Target, a DUF1654 domain-containing protein: MNRMQPHSITHHCQASTYSRLVRRVNLALAAPTAQRERQANLRPGPDDRPEDWERLLEEIEQADNVTMRRRPDGSVHVIWTGSEH

Starting design, a 94-residue minibinder: SREQERLQRRIEREKREIREIIERMKRGEASPDDYGIKQLFALDRQIAQTQRLIRLRPTERRRQILRELRQLREELIELIPENGRRAAAEEAAQ

This is the structural model for those sequences.
């Protein structure tokens, strides 16, 4: 009973909360400082579900050029390689 | 070399996939999962790879790929804030 059936539970609620999280993180990554430095510090907000947060981190880690470091305070440092500016 | 040609073909394929995603975003058809973050990371990687290919052998095709990648990146950066505002407006209307 500890295993969730992915097709049966909270499908539409998870999509809504996940969308909000993705939007917030997209804005953080698009910020001029993050774009210039090719890095960002990400933190789950009080309204983010842990399962959405972990799902997002998995999506980010799929990129071949991303390094992700979890910090003791729960934040995550993301660095990605790209053009030399 | 054959390795360079394989890389160039991979970059061209990935570029087409990102263009399709960006076109869906422009039409408002992109899901929240459609990848602004991942596409930004991929574009920066592809730009760096193409710049390296140009240093190894400057061809007009490689320069065109670089121009197209940079244009896609500019389009994506402008779309990310717009998608965020649209989603926030939809939440407020609930």
């Amino acid at each position: 009973m500890n295993r969730m059936q992915p097709h049966s539970i909270t499908h539409h609620c998870q999509a809504s909360t996940y969308s909000r999280l993705v939007r917030r993180v997209n804005l953080a990554l698009a910020a001029p400082t993050a774009q210039r430095e090719r890095q960002a510090n990400l933190r789950p907000g009080p309204d983010d579900r842990p399962e959405d947060w972990e799902r997002l981190l998995e999506e980010i880690e799929q990129a071949d050029n991303v390094t992700m470091r979890r910090r003791p305070d729960g934040s995550v440092h993301v660095i990605w390689t790209g053009s030399e500016h | 070399s054959r390795e360079q040609e394989r890389l160039q073909r991979r970059i061209e394929r990935e570029k087409r996939e990102i263009r399709e995603i960006i076109e869906r975003m422009k039409r408002g058809e992109a899901s929240p999962d459609d990848y602004g973050i991942k596409q930004l990371f991929a574009l920066d990687r592809q730009i760096a790879q193409t710049q390296r290919l140009i240093r190894l052998r400057p061809t007009e095709r490689r320069r065109q790929i670089l121009r197209e990648l940079r244009q896609l990146r500019e389009e994506l950066i402008e779309l990310i804030p717009e998608n965020g505002r649209r989603a926030a407006a939809e939440e407020a209307a609930q």

The site combined a nonpolar patch of the target (Leu29, Ile60, Val66, Trp80) with polar neighbours such as Arg23, Asn26, Gln35 and Arg38. The starting binder met it with helix 2 (Ile37, Phe41, Asp44), the loop just before it, and one face of helix 3. All structures and binding effects here are computational predictions, with no measurements behind them. Swaps refer to the binder, and each trial was compared with the baseline, the best design up to that point.

Trial 1, I37L+L40E+D44A, ranked far worse, and the binder could not be placed reliably. Its Ile37 had rested against target Val25, Leu29 and Ile60, while its Asp44 had bonded to target Arg38 and Trp80. Losing those bonds may have hurt, as may putting a charge at position 40, near target Leu29.

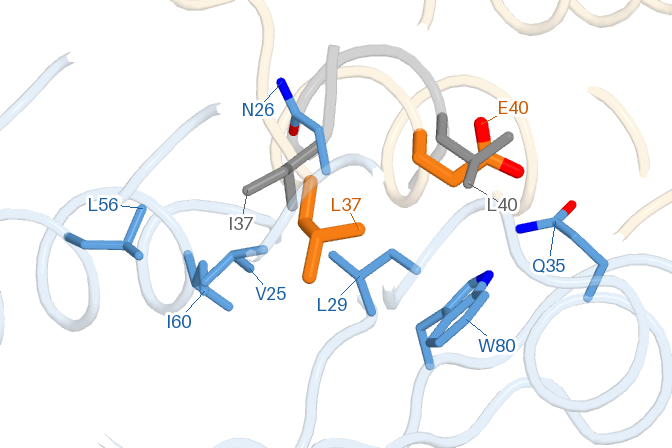
I37L+L40E overlaid on the earlier pose near target Val25, Leu29, Ile60 and Trp80, with old side chains gray, new ones orange and target residues blue. Throughout, dashed lines are the polar contacts of just the one model drawn; the text counts only contacts that most of the models share.

In trial 2, D33E+I37P ranked far better and became the baseline. Binder residue 33 traded a salt bridge to target Arg55 for a hydrogen bond to target Ser19. Pro37 kept contact with target Leu29 and Ile60 and reached Leu56 instead of Val25, while the backbone hydrogen bond to target Asn26 passed from binder residue 37 to Pro32. Proline is often comfortable at the start of a helix and may have stiffened this corner, but neither swap was tested alone.

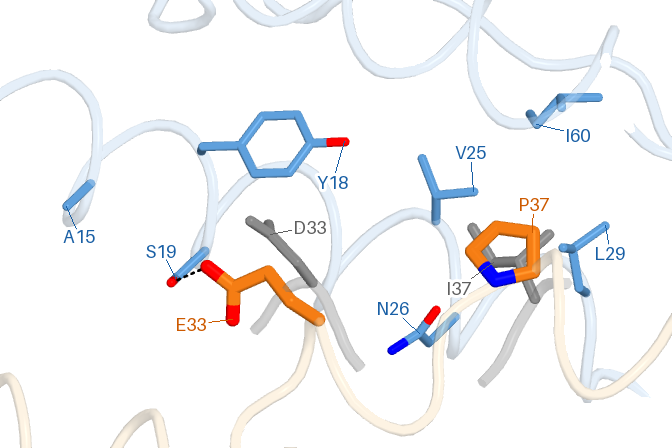
D33E+I37P with target Tyr18, Ser19, Asn26, Leu29 and Ile60.

F41Y+A88E, in trial 3, ranked far worse and gave no dependable complex. Binder Phe41 had sat among target Leu29, Ile60, Ala63, Val66 and Trp80, a greasy pocket that probably has little use for tyrosine's hydroxyl. Binder Ala88 had touched target Arg23, so that swap could also have mattered.

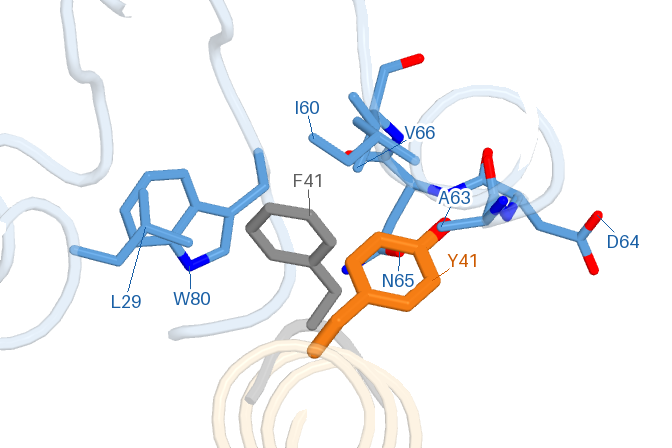
F41Y overlaid on the earlier pose, among target Leu29, Ile60, Val66 and Trp80.

Trial 4 tried P32D+A88E, which ranked far worse. Binder Pro32 had lain against target Val22 and Arg23 and made the backbone bond to Asn26. Asp32 turned to target Ser19 instead, and binder Glu33 lost its hold there. Glu88 found no lasting partner despite the nearby target Arg23: opposite charges do not guarantee a salt bridge.

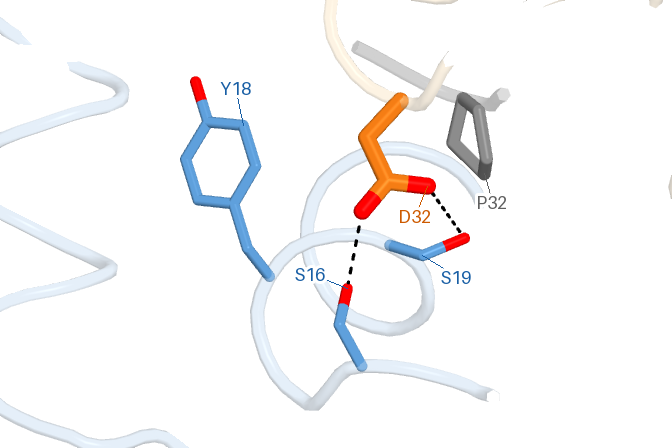
P32D near target Tyr18 and Ser19, with the old binder overlaid on the new pose.

With L40T+F41H, trial 5 ranked far worse, leaving the binding mode uncertain. Both original side chains had touched target Leu29, and the smaller, more polar replacements presumably covered the nonpolar patch less well.

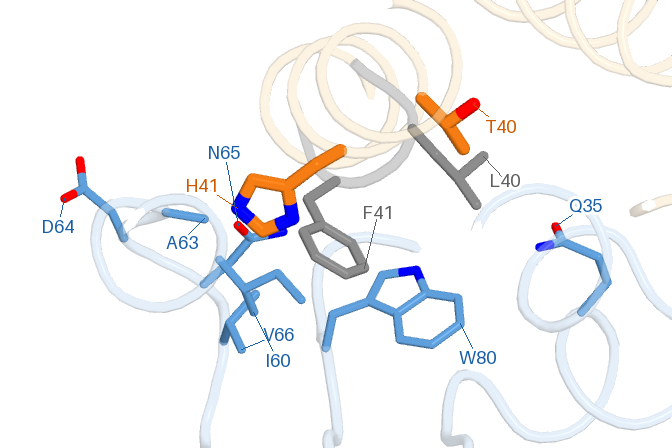
L40T+F41H overlaid on the earlier pose, beside target Gln35, Ile60, Val66 and Trp80.

Trial 6, R73T+A87Y, ranked about the same and was not kept. Tyr87 made fuller contact with target Arg23 than alanine had, but Thr73 gave up the hydrogen bond to target Gln35, and binder Asp44 lost its bond to target Trp80. Gains and losses may have cancelled.

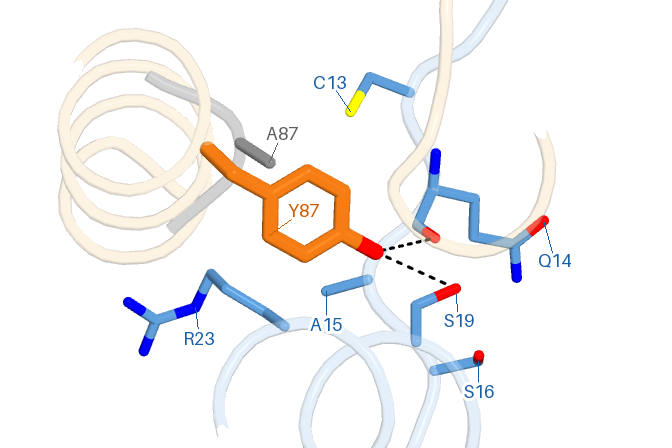
A87Y near target Ser19 and Arg23, with the old binder overlaid on the new pose.

Trial 7 combined F41Y+D44N+I80F and ranked far worse, with no trustworthy placement. Besides repeating the tyrosine, it removed the charge paired with target Arg38 and enlarged a side chain that had fitted against target Asn26, Leu27 and Ala30. Any of these could have been responsible.

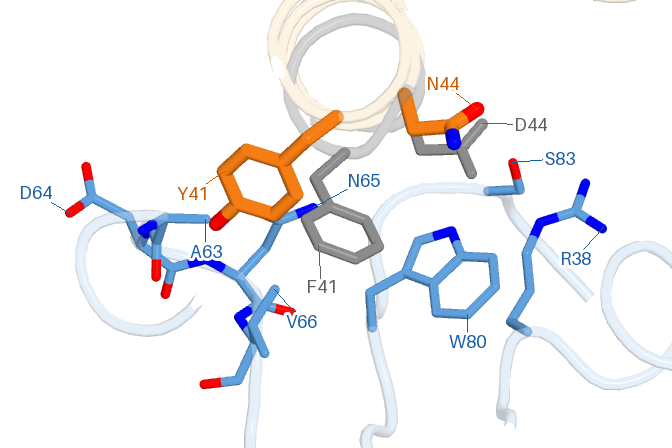
F41Y+D44N overlaid on the earlier pose, with target Arg38, Asn65, Val66 and Trp80.

K38D+D44R+R45P ranked far worse in trial 8, and no convincing complex emerged. Binder Lys38 had only grazed target Gln62, so the other swaps are likelier suspects. Arg44 would face the like charge of target Arg38, and proline at 45, where arginine had touched target Asn65, would interrupt hydrogen bonding well inside helix 2.

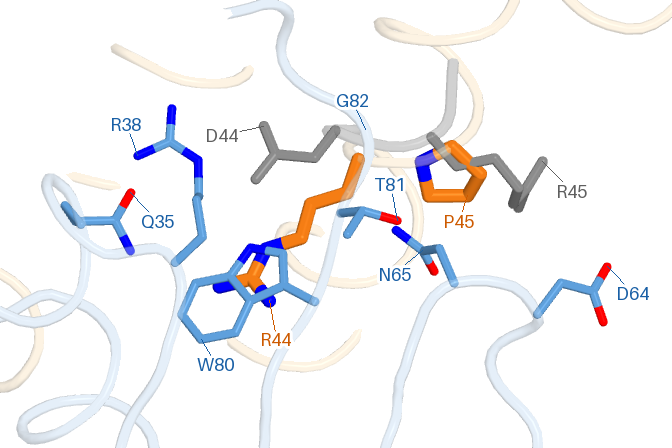
D44R+R45P overlaid on the earlier pose, near target Arg38, Asn65 and Trp80.

In trial 9, D44G+A87H ranked far worse and could not be positioned with confidence. Binder Ala87 had made little contact to lose. Glycine at 44 removed the side chain that bonded to target Arg38 and Trp80, and it may also have loosened the helix.

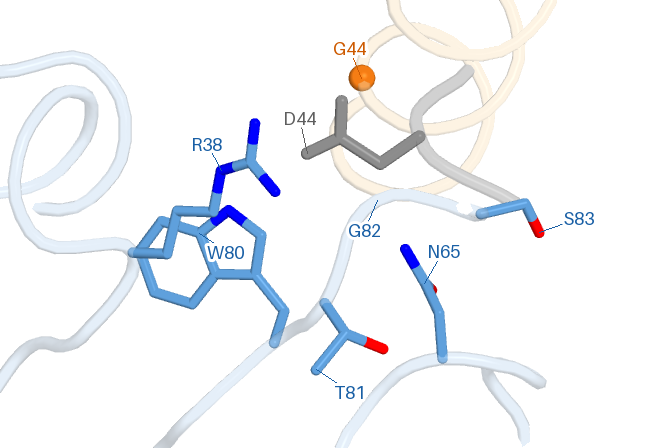
D44G with target Arg38, Trp80 and Gly82.

Trial 10, A42I+G84A, left the ranking essentially unchanged, so the baseline stayed. Binder position 42 had no lasting target contact either way, while Ala84 settled against target Arg23 and Leu27. New salt bridges appeared from binder Lys38 and Arg45 to target Glu59 and Asp64, respectively, without an overall predicted benefit.

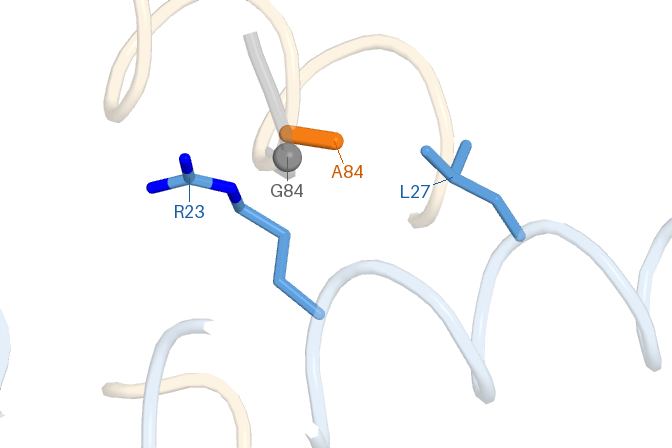
G84A beside target Arg23 and Leu27, with the old binder overlaid on the new pose.

E33N+F41S+D44Y made trial 11 rank far worse, with the binder's position unresolved. Serine is probably too small and polar for the pocket binder Phe41 had filled, and tyrosine cannot make a salt bridge to target Arg38. The side chain that had bonded to target Ser19 was shortened as well.

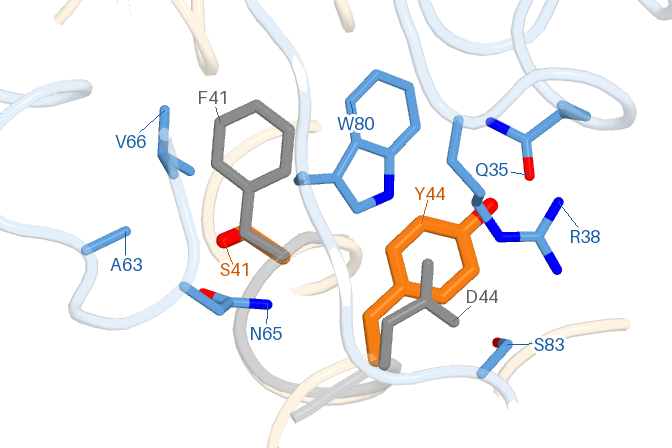
F41S+D44Y overlaid on the earlier pose, with target Arg38, Val66 and Trp80.

Trial 12, L40A+F41I, ranked far worse and yielded no reliable arrangement. Both positions stayed nonpolar, which suggests that the patch around target Leu29 also demands size and shape. Alanine has little reach, and branched isoleucine is a poor copy of a flat ring.

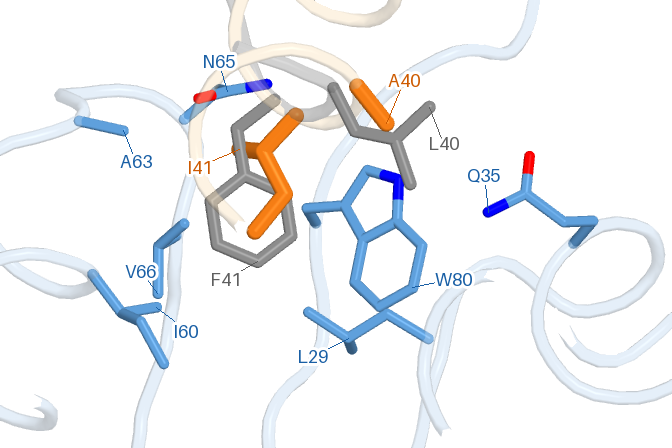
L40A+F41I with target Leu29, Gln35, Ile60 and Trp80.

For trial 13, E33M+I77W ranked far worse, again without a credible complex. Methionine could not be expected to keep binder Glu33's hydrogen bond to target Ser19, and tryptophan may have been too bulky where binder Ile77 had met target Ala30 and Gln35.

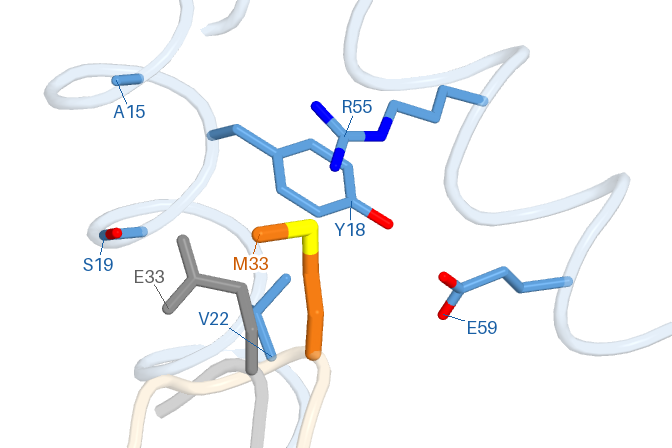
E33M overlaid on the earlier pose, near target Tyr18, Ser19 and Val22.

Trial 14 combined D44A+A48D+P81Y, ranked better and became the baseline. Ala44 lost the aspartate's bonds but still touched target Arg38. One helical turn along, Asp48 took over the salt bridge to that arginine and hydrogen-bonded to the backbone of target Gly82. Tyr81 lay against target Leu27, as proline had. Relocating the acid may explain why losing binder Asp44 was tolerated here, although no single swap can be credited with the gain.

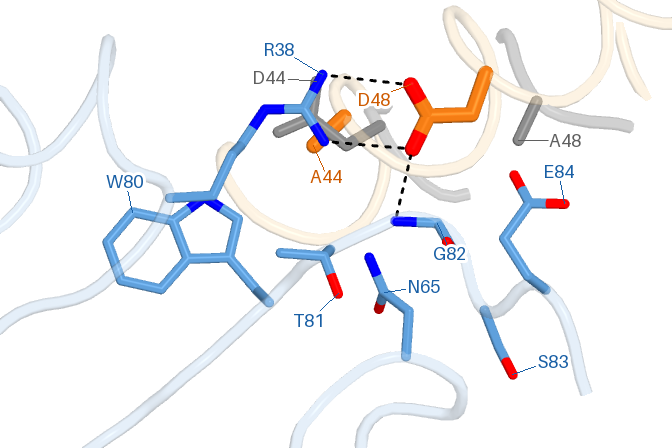
D44A+A48D with target Arg38, Trp80 and Gly82.

F41G+Y81Q ranked far worse in trial 15. Gly41 kept the backbone hydrogen bond to target Asn65 but lost all the ring's contacts with target Leu29, Ile60, Ala63, Val66, Val78 and Trp80. Gln81 only brushed target Leu27 and Ala30. The emptied pocket seems the larger loss.

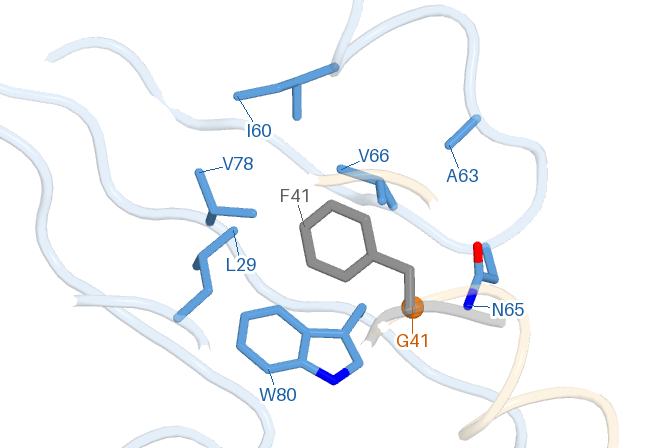
F41G among target Leu29, Ile60, Val66, Val78 and Trp80.

Trial 16, Q46L+E68D, ranked roughly level with the baseline and was not carried forward. Neither position had a lasting target contact before or after, which fits the result, although binder Pro32 lost its backbone bond to target Asn26.

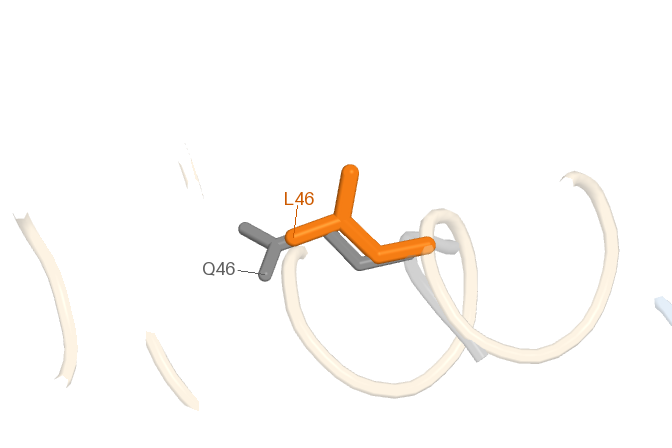
Q46L, with no target residue close enough to be drawn.

With E33T+D48L, trial 17 ranked about the same, and the baseline stood. Thr33 touched target Val22 and Arg23, giving up Tyr18 and Ser19. Leu48 lost the salt bridge to target Arg38 and merely skimmed Thr81 and Gly82. Neither the bridge nor the bond to target Ser19 was therefore indispensable here, though one swap may have offset the other.

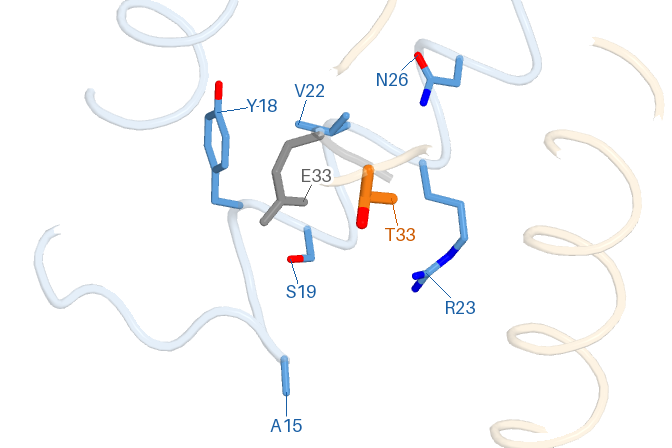
E33T with target Tyr18, Ser19, Val22 and Arg23.

In trial 18, F41L+R45I+I80N ranked far worse, and the binder shifted on the target. Leu41 still reached target Leu29 and Ile60 but not the rest of the pocket. Residue 45 moved from target Asn65 to Trp80, and Asn80 hardly met the target helix that isoleucine had covered. Poorer nonpolar packing from both binder helices is a plausible cause.

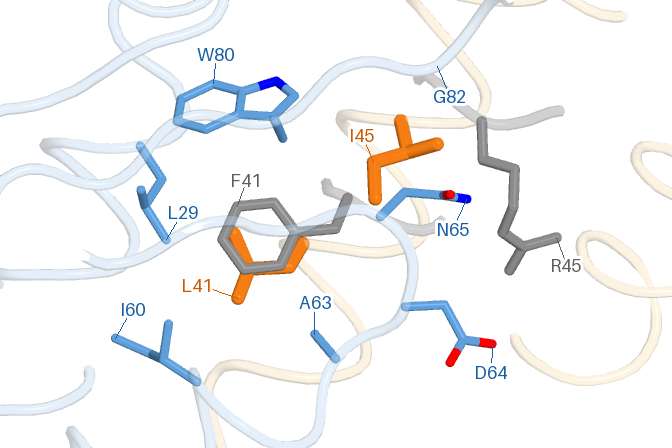
F41L+R45I with target Leu29, Ile60, Asn65 and Trp80.

Trial 19, D48H+N83Y+G84W, ranked far worse. His48 lost the bonds to target Arg38 and Gly82, and Tyr83 lost asparagine's hydrogen bond to target Arg23. Trp84 gained contact with target Arg23 and Leu27, but the binder's loop lost contacts with target Ser19, Val22 and Asn26. Since leucine at 48 had been tolerated, the missing salt bridge alone is an unlikely explanation, and the added bulk on helix 3 may have disturbed the fit.

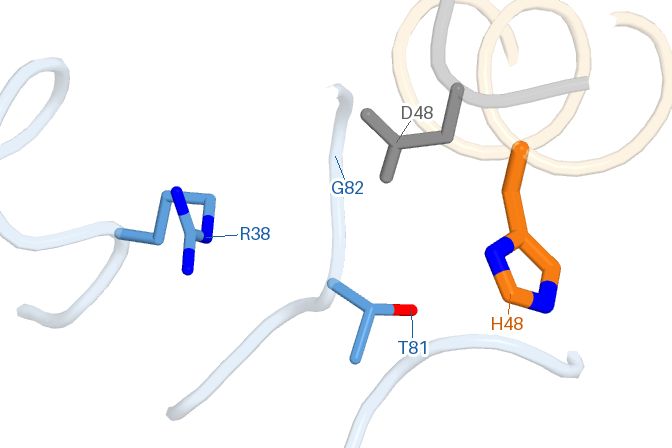
D48H with target Arg38, Thr81 and Gly82.

The best design overall came from trial 14. It carried D33E+I37P+D44A+A48D+P81Y, ranked far better than the start, and had a confidently predicted interface.

Final design: SREQERLQRRIEREKREIREIIERMKRGEASPEDYGPKQLFALARQIDQTQRLIRLRPTERRRQILRELRQLREELIELIYENGRRAAAEEAAQ

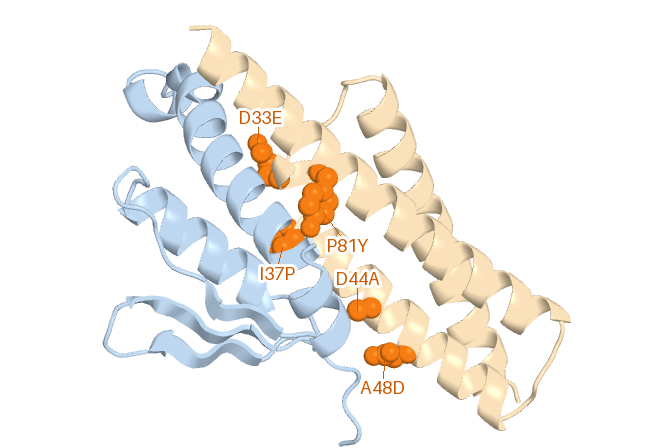
The whole final complex, target pale blue and binder pale orange, with side chains that differ from the start as orange spheres.

Against this target, the predictions favor a nonpolar core built on binder Phe41, filling the pocket lined by target Leu29, Ile60, Ala63, Val66, Val78 and Trp80, with binder Pro37 and Leu40 alongside. Every variant that replaced the phenylalanine ranked far worse, though each carried other swaps too. On helix 3, they favor medium-sized nonpolar side chains at 77 and 80 against target Ala30, with binder Tyr81 accommodated beside target Leu27.

At the edges, the favored binder has Pro32 against target Val22, Glu33 near target Ser19, and an acid facing target Arg38, placed at 48 with alanine at 44. These polar contacts look more negotiable, since threonine at 33 together with leucine at 48 ranked about equally. The predictions argue against shrinking the core or making it polar, putting aspartate at 32, combining a positive charge at 44 with a mid-helix proline, or loading positions 77, 80, 83 and 84 with large aromatics, with the caveat that all of these were seen only in combinations of swaps.